The target is an archaeal SCP2 domain-containing protein.

Target sequence: MIMEDEAERLLMVAVEKFHARVEEDKKLKEAVEGMNKEIRIQFRDDGSWGLTLSCGRLSPPRRAEDEGDITVITDTETLKGILDEELNPIVAYVRGRIKVRGKVEDLLALKALLK

Starting nanobody sequence: DVQLVESGGGLVQAGGSLRVSCAASGRTSSTLAMGWFRQAPGKEREFVAAIDLIIGSTYYADSVKGRFTISRDSAKNTVYLQMNSLKPEDTAVYYCAADDAGSLPDLREGKDVDYWGQGTQVTVSS

Backbone model:
């Protein structure tokens, strides 16, 4: 029996990759350093998770049912494909495999992660 | 919430051009996609064109490709539909639509449309 949820595992990998990207990308670091946002990841094939973005860092994932500042709606297969670099995040968004809610300026600031 | 106000409709002769505008006001900072639908008398509302406000992708119904162009002025929260080579079958009420969830496929199909305008009449005489 797996000790952790597949969705939780994927989100932990995403957090680690985010932190690595922030260390390596000055534009991304500048874009996220001043943000203080509650992020929700809603998996169509699981449930809803929360991350806190503060001071350029993401918290560990936790279950969260409330509305955040930025909501990403997707499924675990899509996130896995993105993290494994088998699926381009922009293509996933354009094809509707990822749906987002949030302020345009916040989403544009996070768009740098997709390059 | 978001209010959508269409303008620029009117009477135009076949082969002519017309530009309709949709001004968005209110809490627009979360609007991620905007587009146009139209409804002729006795017909279902149909998709015309849409634009994604994050990456700038555009989408057109086959019946208007090459004749209509959607564009935006982000400084004014306004989306435009330039209609060239108009035909009598383009006669309809044109509705602006907006969606707070970033997915052009959803807006294209009329799914999860969060806001509709009241419409502007476009009449193309033969």
């Amino acid at each position: 029996m797996i000790m952790e949820d597949e969705a939780e595992r994927l989100l932990m990998v995403a957090v680690e990759k985010f932190h690595a990207r922030v260390e390596e990308d000055k534009k991304l670091k500048e874009a996220v350093e001043g943000m203080n946002k509650e992020i929700r990841i809603q998996f169509r094939d699981d449930g809803s998770w929360g991350l806190t973005l503060s001071c350029g860092r993401l918290s560990p994932p936790r279950r969260a049912e409330d509305e955040g500042d930025i909501t990403v709606i997707t499924d675990t297969e899509t996130l896995k494909g993105i993290l494994d670099e088998e699926l381009n995040p922009i293509v996933a968004y354009v094809r509707g495999r990822i749906k987002v809610r949030g302020k345009v300026e916040d989403l544009l600031a996070l768009k740098a992660l997709l390059k | 919430d978001v209010q959508l106000v269409e303008s620029g409709g009117g009477l135009v002769q076949a082969g002519g051009s017309l530009r309709v505008s949709c001004a968005a006001s209110g809490r627009t900072s979360s609007t991620l996609a905007m587009g146009w639908f139209r409804q002729a008398p006795g017909k279902e509302r149909e998709f015309v064109a849409a634009i994604d406000l994050i990456i700038g992708s555009t989408y057109y119904a086959d019946s208007v490709k090459g004749r209509f162009t959607i564009s935006r002025d982000s400084a004014k929260n306004t989306v435009y539909l330039q209609m060239n080579s108009l035909k009598p079958e383009d006669t309809a009420v044109y509705y602006c639509a907006a969606d707070d969830a970033g997915s052009l496929p959803d807006l294209r199909e009329g799914k999860d449309v969060d806001y509709w305008g009241q419409g502007t009449q476009v009449t193309v005489s033969s």

All structures and outcomes described here are computed predictions, and none has been tested experimentally.

The first mutant carries G102->Q in the binder's CDR3 (numbering is sequential along each chain). G102 forms a backbone-to-backbone hydrogen bond with V100, on a strand of the target. The change is predicted to destabilize the complex, so the starting design remains the baseline. The mutant has no reliable modelled pose. Glycine probably lets the two backbones approach in a way that a side chain hinders.

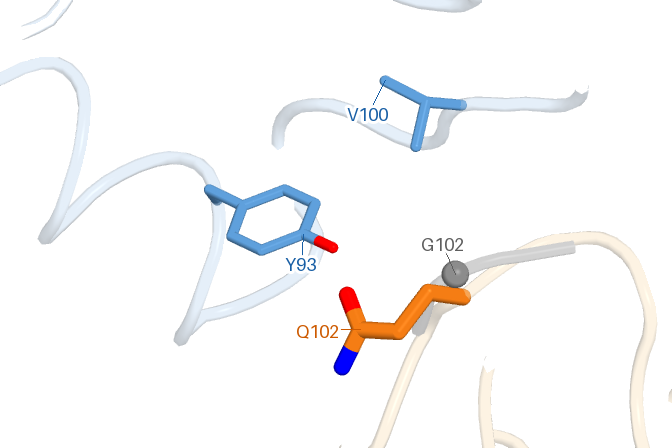
G102->Q, with the old residue in gray, the new side chain in orange and target residues Y93 and V100 in blue. Here and below, any dashes link polar atoms that lie close in one sampled model; the description keeps to bonds found in a majority of the models.

L53->F alters a CDR2 leucine that has no consistent contact with the target. This mutant is predicted to stabilize the complex and becomes the baseline. F53 just grazes the target's L108. The larger ring may reach a little more hydrophobic surface, though so light a contact is only a partial explanation.

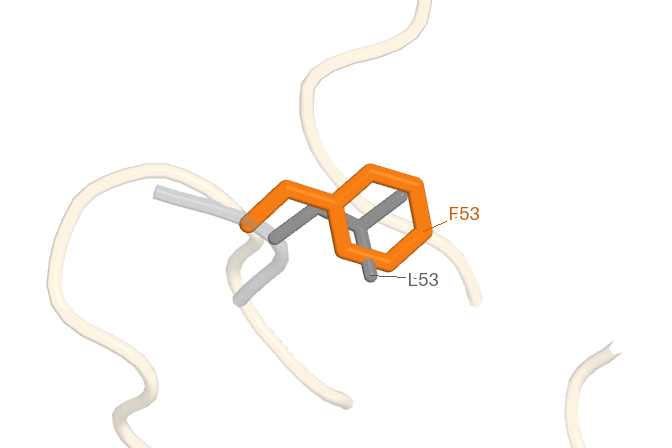
L53->F, with no target residue near enough to be drawn.

Also in CDR2, I55->E replaces an isoleucine that rests against Y93 on a target helix. A large destabilization is predicted, and I55 is kept. The binder can no longer be placed with confidence, probably because a charged carboxylate is costly to bury against an aromatic ring.

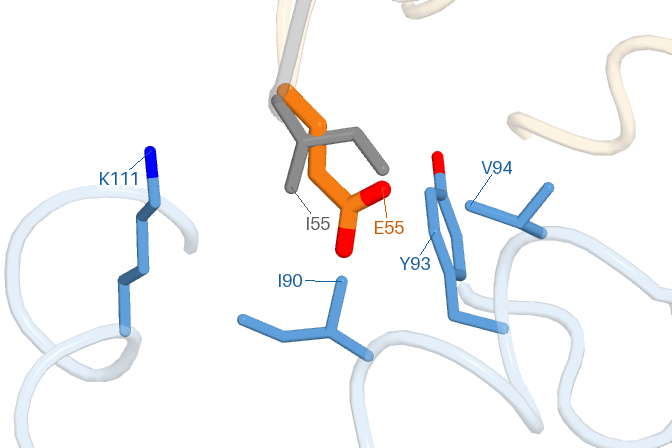
I55->E, overlaid on the baseline pose, with target residues I90, Y93, V94 and K111.

D112->T removes a CDR3 acid that lightly touches the target's K99. The change is predicted to destabilize the complex strongly and is dropped. No dependable pose emerges. The faint original contact does not account for so large an effect, although a negative charge near the lysine may matter even without close pairing.

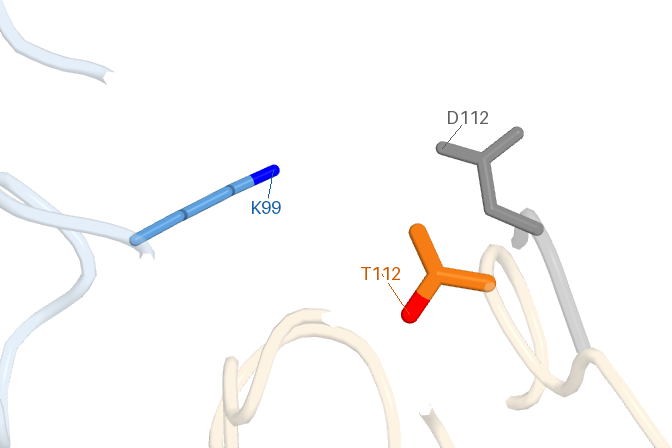
D112->T, shown with target residue K99.

D100->T makes the same substitution at another CDR3 position, where the aspartate brushes the target's V100 and R101. Here the prediction is a more stable complex, and T100 joins F53 in the baseline. The threonine keeps the same marginal contacts, while the binder's I54 gains packing against the target's Y93. The benefit may therefore be indirect, arising from how the loops settle.

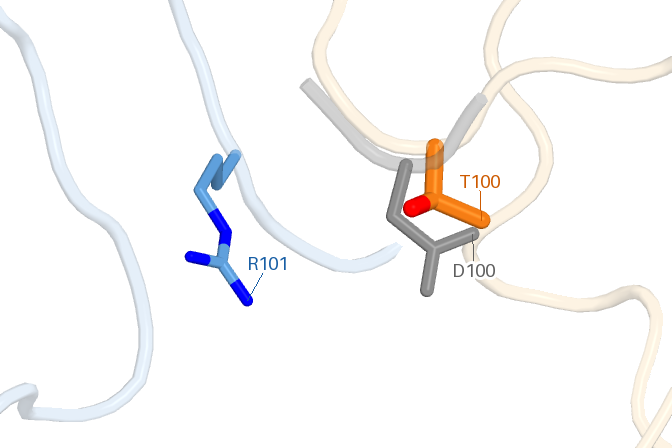
D100->T, shown with target residue R101.

I54->D changes a CDR2 residue that lies against the target's Y93, V104 and L107 and hydrogen bonds through its backbone to K111. The complex is predicted to be greatly destabilized, and the baseline stands. The mutant's binding mode is uncertain. Aspartate is shorter than isoleucine and charged, so it is likely a poor match for this nonpolar patch.

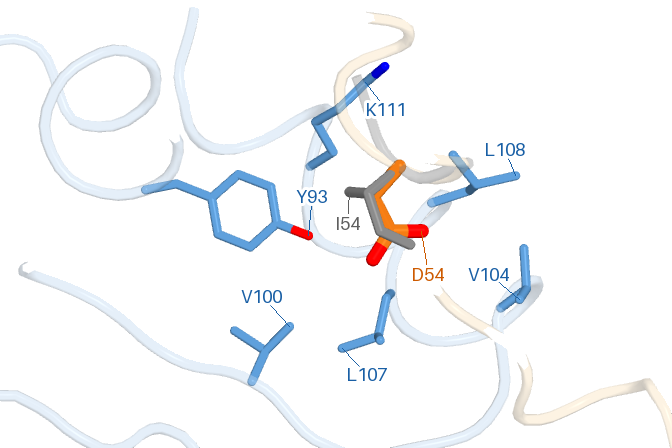
I54->D, overlaid on the baseline pose, with target residues including Y93, V104, L107 and K111.

I55->V shortens the CDR2 isoleucine, which now contacts both I90 and Y93 of the target. Predicted stability is essentially unchanged, and the baseline retains I55. Valine reaches the same partners, which suggests that a slightly smaller branched hydrophobic side chain is enough here.

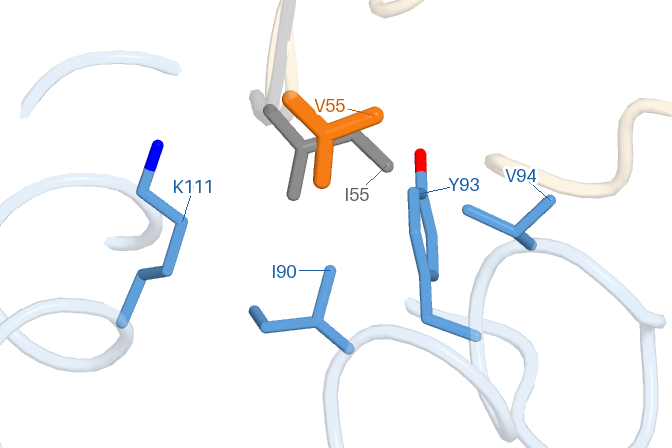
I55->V, shown with target residues I90, Y93, V94 and K111.

D112->E lengthens the CDR3 acid, which in the current baseline forms a salt bridge with the target's K99. The change is predicted neither to stabilize nor to destabilize the complex appreciably, and it is not adopted. E112 only skims K99. Because glutamate is tolerated where threonine is not, the charge seems more important than the exact geometry of the bridge.

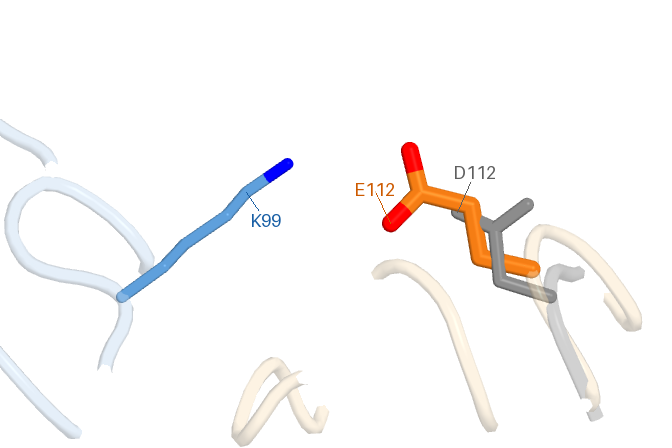
D112->E, shown with target residue K99.

T100->A trims the CDR3 threonine, which is in glancing contact with the target's V100 and R101. Alanine is predicted to destabilize the complex, so T100 stays. The local contacts persist, but others shift. The binder's S30 gains a hydrogen bond to the backbone of target G102, and its Y59 meets target V94, while I54 loses target V104 and I55 loses target I90. Threonine, favored over both aspartate and alanine, may help to seat CDR2 from a distance.

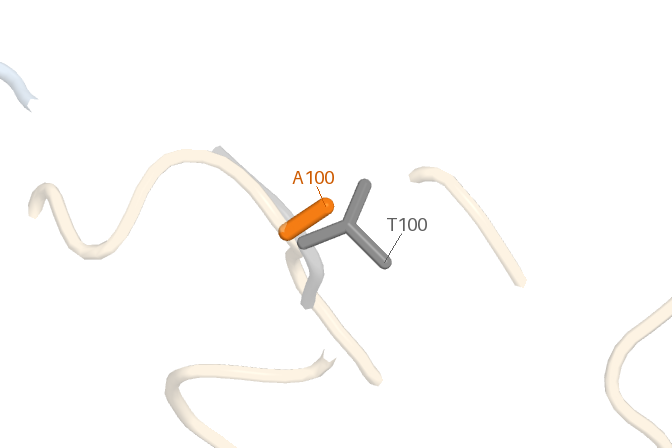
T100->A, with no target residue near enough to be drawn.

A101->L enlarges a CDR3 residue that only just reaches the target's K99, V100 and R101. The mutant is predicted to stabilize the complex and takes over as the baseline. L101 packs against K99 and R101, and the binder's T100 gains a hydrogen bond to R101. Leucine probably covers the aliphatic stems of these long basic side chains. That gain apparently outweighs the loss of I54's contact with target V104 and of D112's salt bridge with target K99.

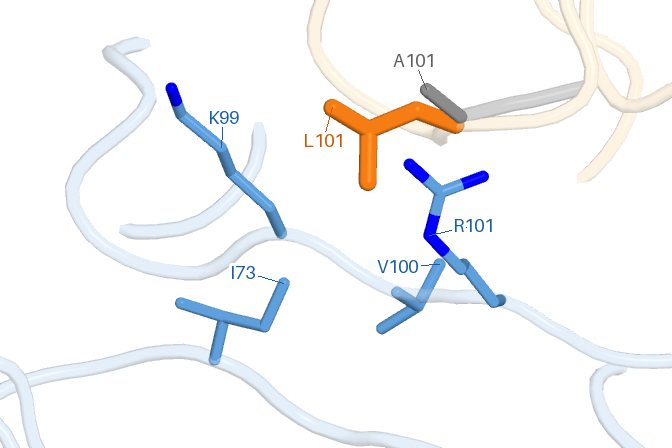
A101->L, shown with target residues I73, K99, V100 and R101.

I54->Q puts a neutral polar side chain in CDR2, where isoleucine contacts the target's Y93 and L107 and keeps its backbone hydrogen bond to K111. It is predicted to destabilize the complex severely and is discarded. No well-defined pose is found. Since glutamine is uncharged, the loss of hydrophobic packing is a likelier common cause than charge for this result and that of aspartate.

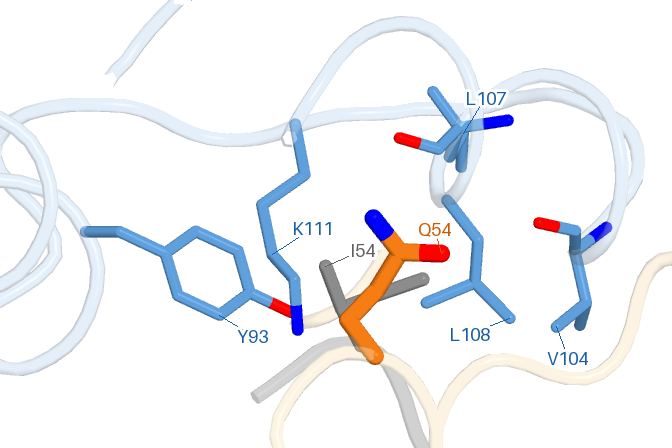
I54->Q, overlaid on the baseline pose, with target residues Y93, V104, L107, L108 and K111.

I55->Q places the same amide at the neighboring position, where isoleucine sits against the target's I90 and Y93. The predicted result is a far less stable complex, leaving the baseline as it is. The mutant cannot be positioned reliably. As with glutamate, a polar tip would probably have to shed water against a surface that offers little in return.

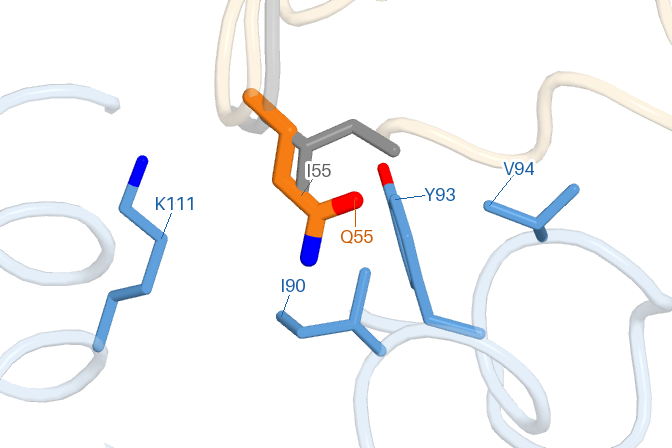
I55->Q, overlaid on the baseline pose, with target residues I90, Y93, V94 and K111.

I54->W introduces a large aromatic side chain in place of the isoleucine lying on the target's Y93 and L107. Tryptophan is predicted to destabilize the complex sharply, and I54 is retained. The pose is too uncertain to assign new contacts. Hydrophobicity alone appears insufficient, and the indole may be too bulky for the space between the target's helices.

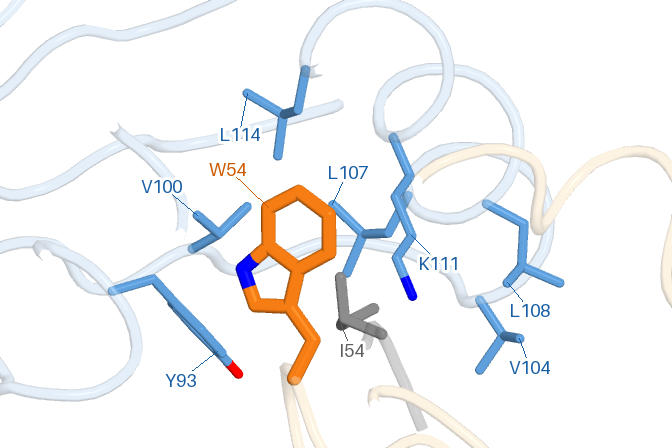
I54->W, shown with target residues including Y93, V104, L107, L108 and K111.

In CDR1, L32->F replaces a leucine nestled against the target's V100, V104 and L107. The change is predicted to be highly destabilizing and is not carried forward. The mutant lacks a trustworthy pose, possibly because a rigid ring cannot fit where the smaller leucine does.

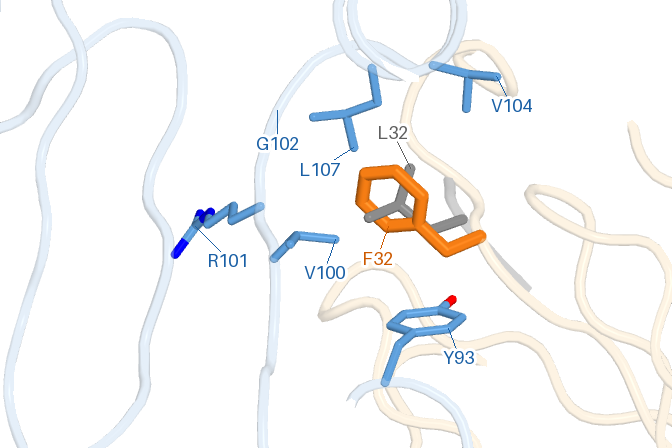
L32->F, shown with target residues including Y93, V100, V104 and L107.

I55->S substitutes a small hydroxyl-bearing residue for the CDR2 isoleucine that covers the target's I90 and Y93. Serine is predicted to destabilize the complex by a wide margin, so the baseline is unchanged. No clear binding mode remains. With valine tolerated and glutamate, glutamine and serine all disfavored, this position seems to need nonpolar surface more than a precise length.

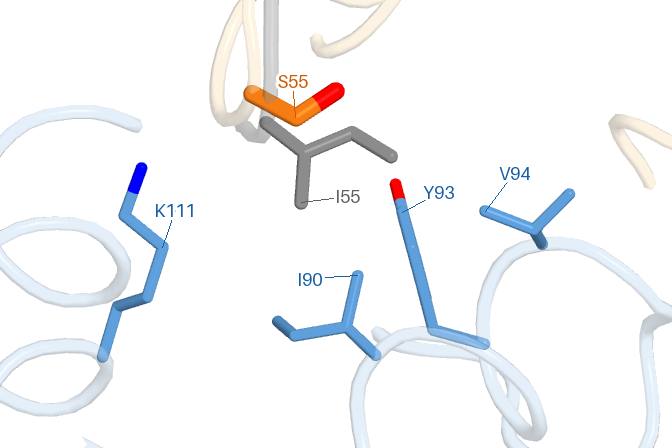
I55->S, overlaid on the baseline pose, with target residues I90, Y93, V94 and K111.

D99->T alters a CDR3 aspartate that makes no lasting contact with the target. The change is predicted to stabilize the complex greatly and enters the baseline. T99 has no persistent target contact either, and the only gain is packing of the binder's L32 against the target's R101. The contacts do not explain the size of the effect, which may reflect a shift in the shape of CDR3.

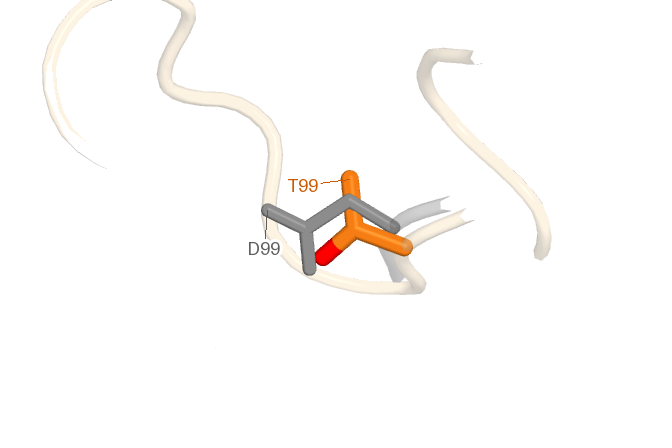
D99->T, with no target residue near enough to be drawn.

The best design is L53->F/D99->T/D100->T/A101->L. It is predicted to form a far more stable complex than the starting nanobody, and its interface is modelled with confidence.

Final sequence: DVQLVESGGGLVQAGGSLRVSCAASGRTSSTLAMGWFRQAPGKEREFVAAIDFIIGSTYYADSVKGRFTISRDSAKNTVYLQMNSLKPEDTAVYYCAATTLGSLPDLREGKDVDYWGQGTQVTVSS

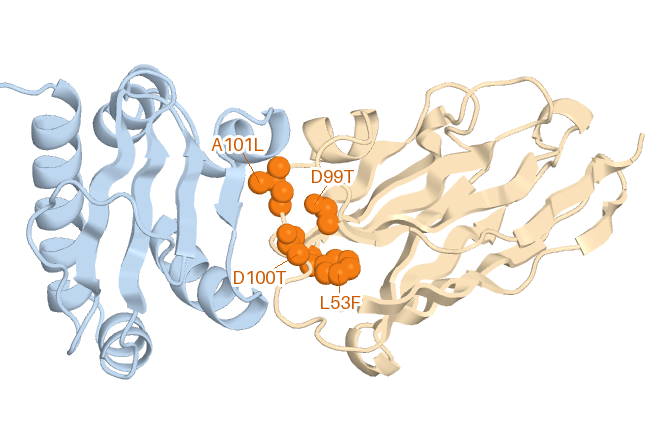
The final complex, with the target in pale blue, the binder in pale orange and the side chains that differ from the start as orange spheres.

Overall, the predictions favor a binder that covers the target's hydrophobic helical surface with compact aliphatic side chains. Binder L32 lies against target V100, R101, V104 and L107, I54 against Y93 and L107, and I55 against I90 and Y93, with valine an acceptable substitute at position 55. Phenylalanine is preferred to leucine at the peripheral position 53. The binder's D52 hydrogen bonds to target Y93 and its S29 pairs with the backbone of target V104, although no mutant tests either.

Along the target's K99 to R101 strand, the predictions favor glycine at binder position 102 for backbone pairing, leucine at 101 for packing, and threonine at 100 and 99, where the benefit may be largely indirect. Acidic residues suit the surroundings of target K99: binder D106 forms a salt bridge with it, and position 112 accepts aspartate or glutamate. The changes to avoid are polar or charged residues at binder positions 54 and 55, bulky aromatics at 32 and 54, glutamine at 102, alanine at 100, and loss of the acid at 112.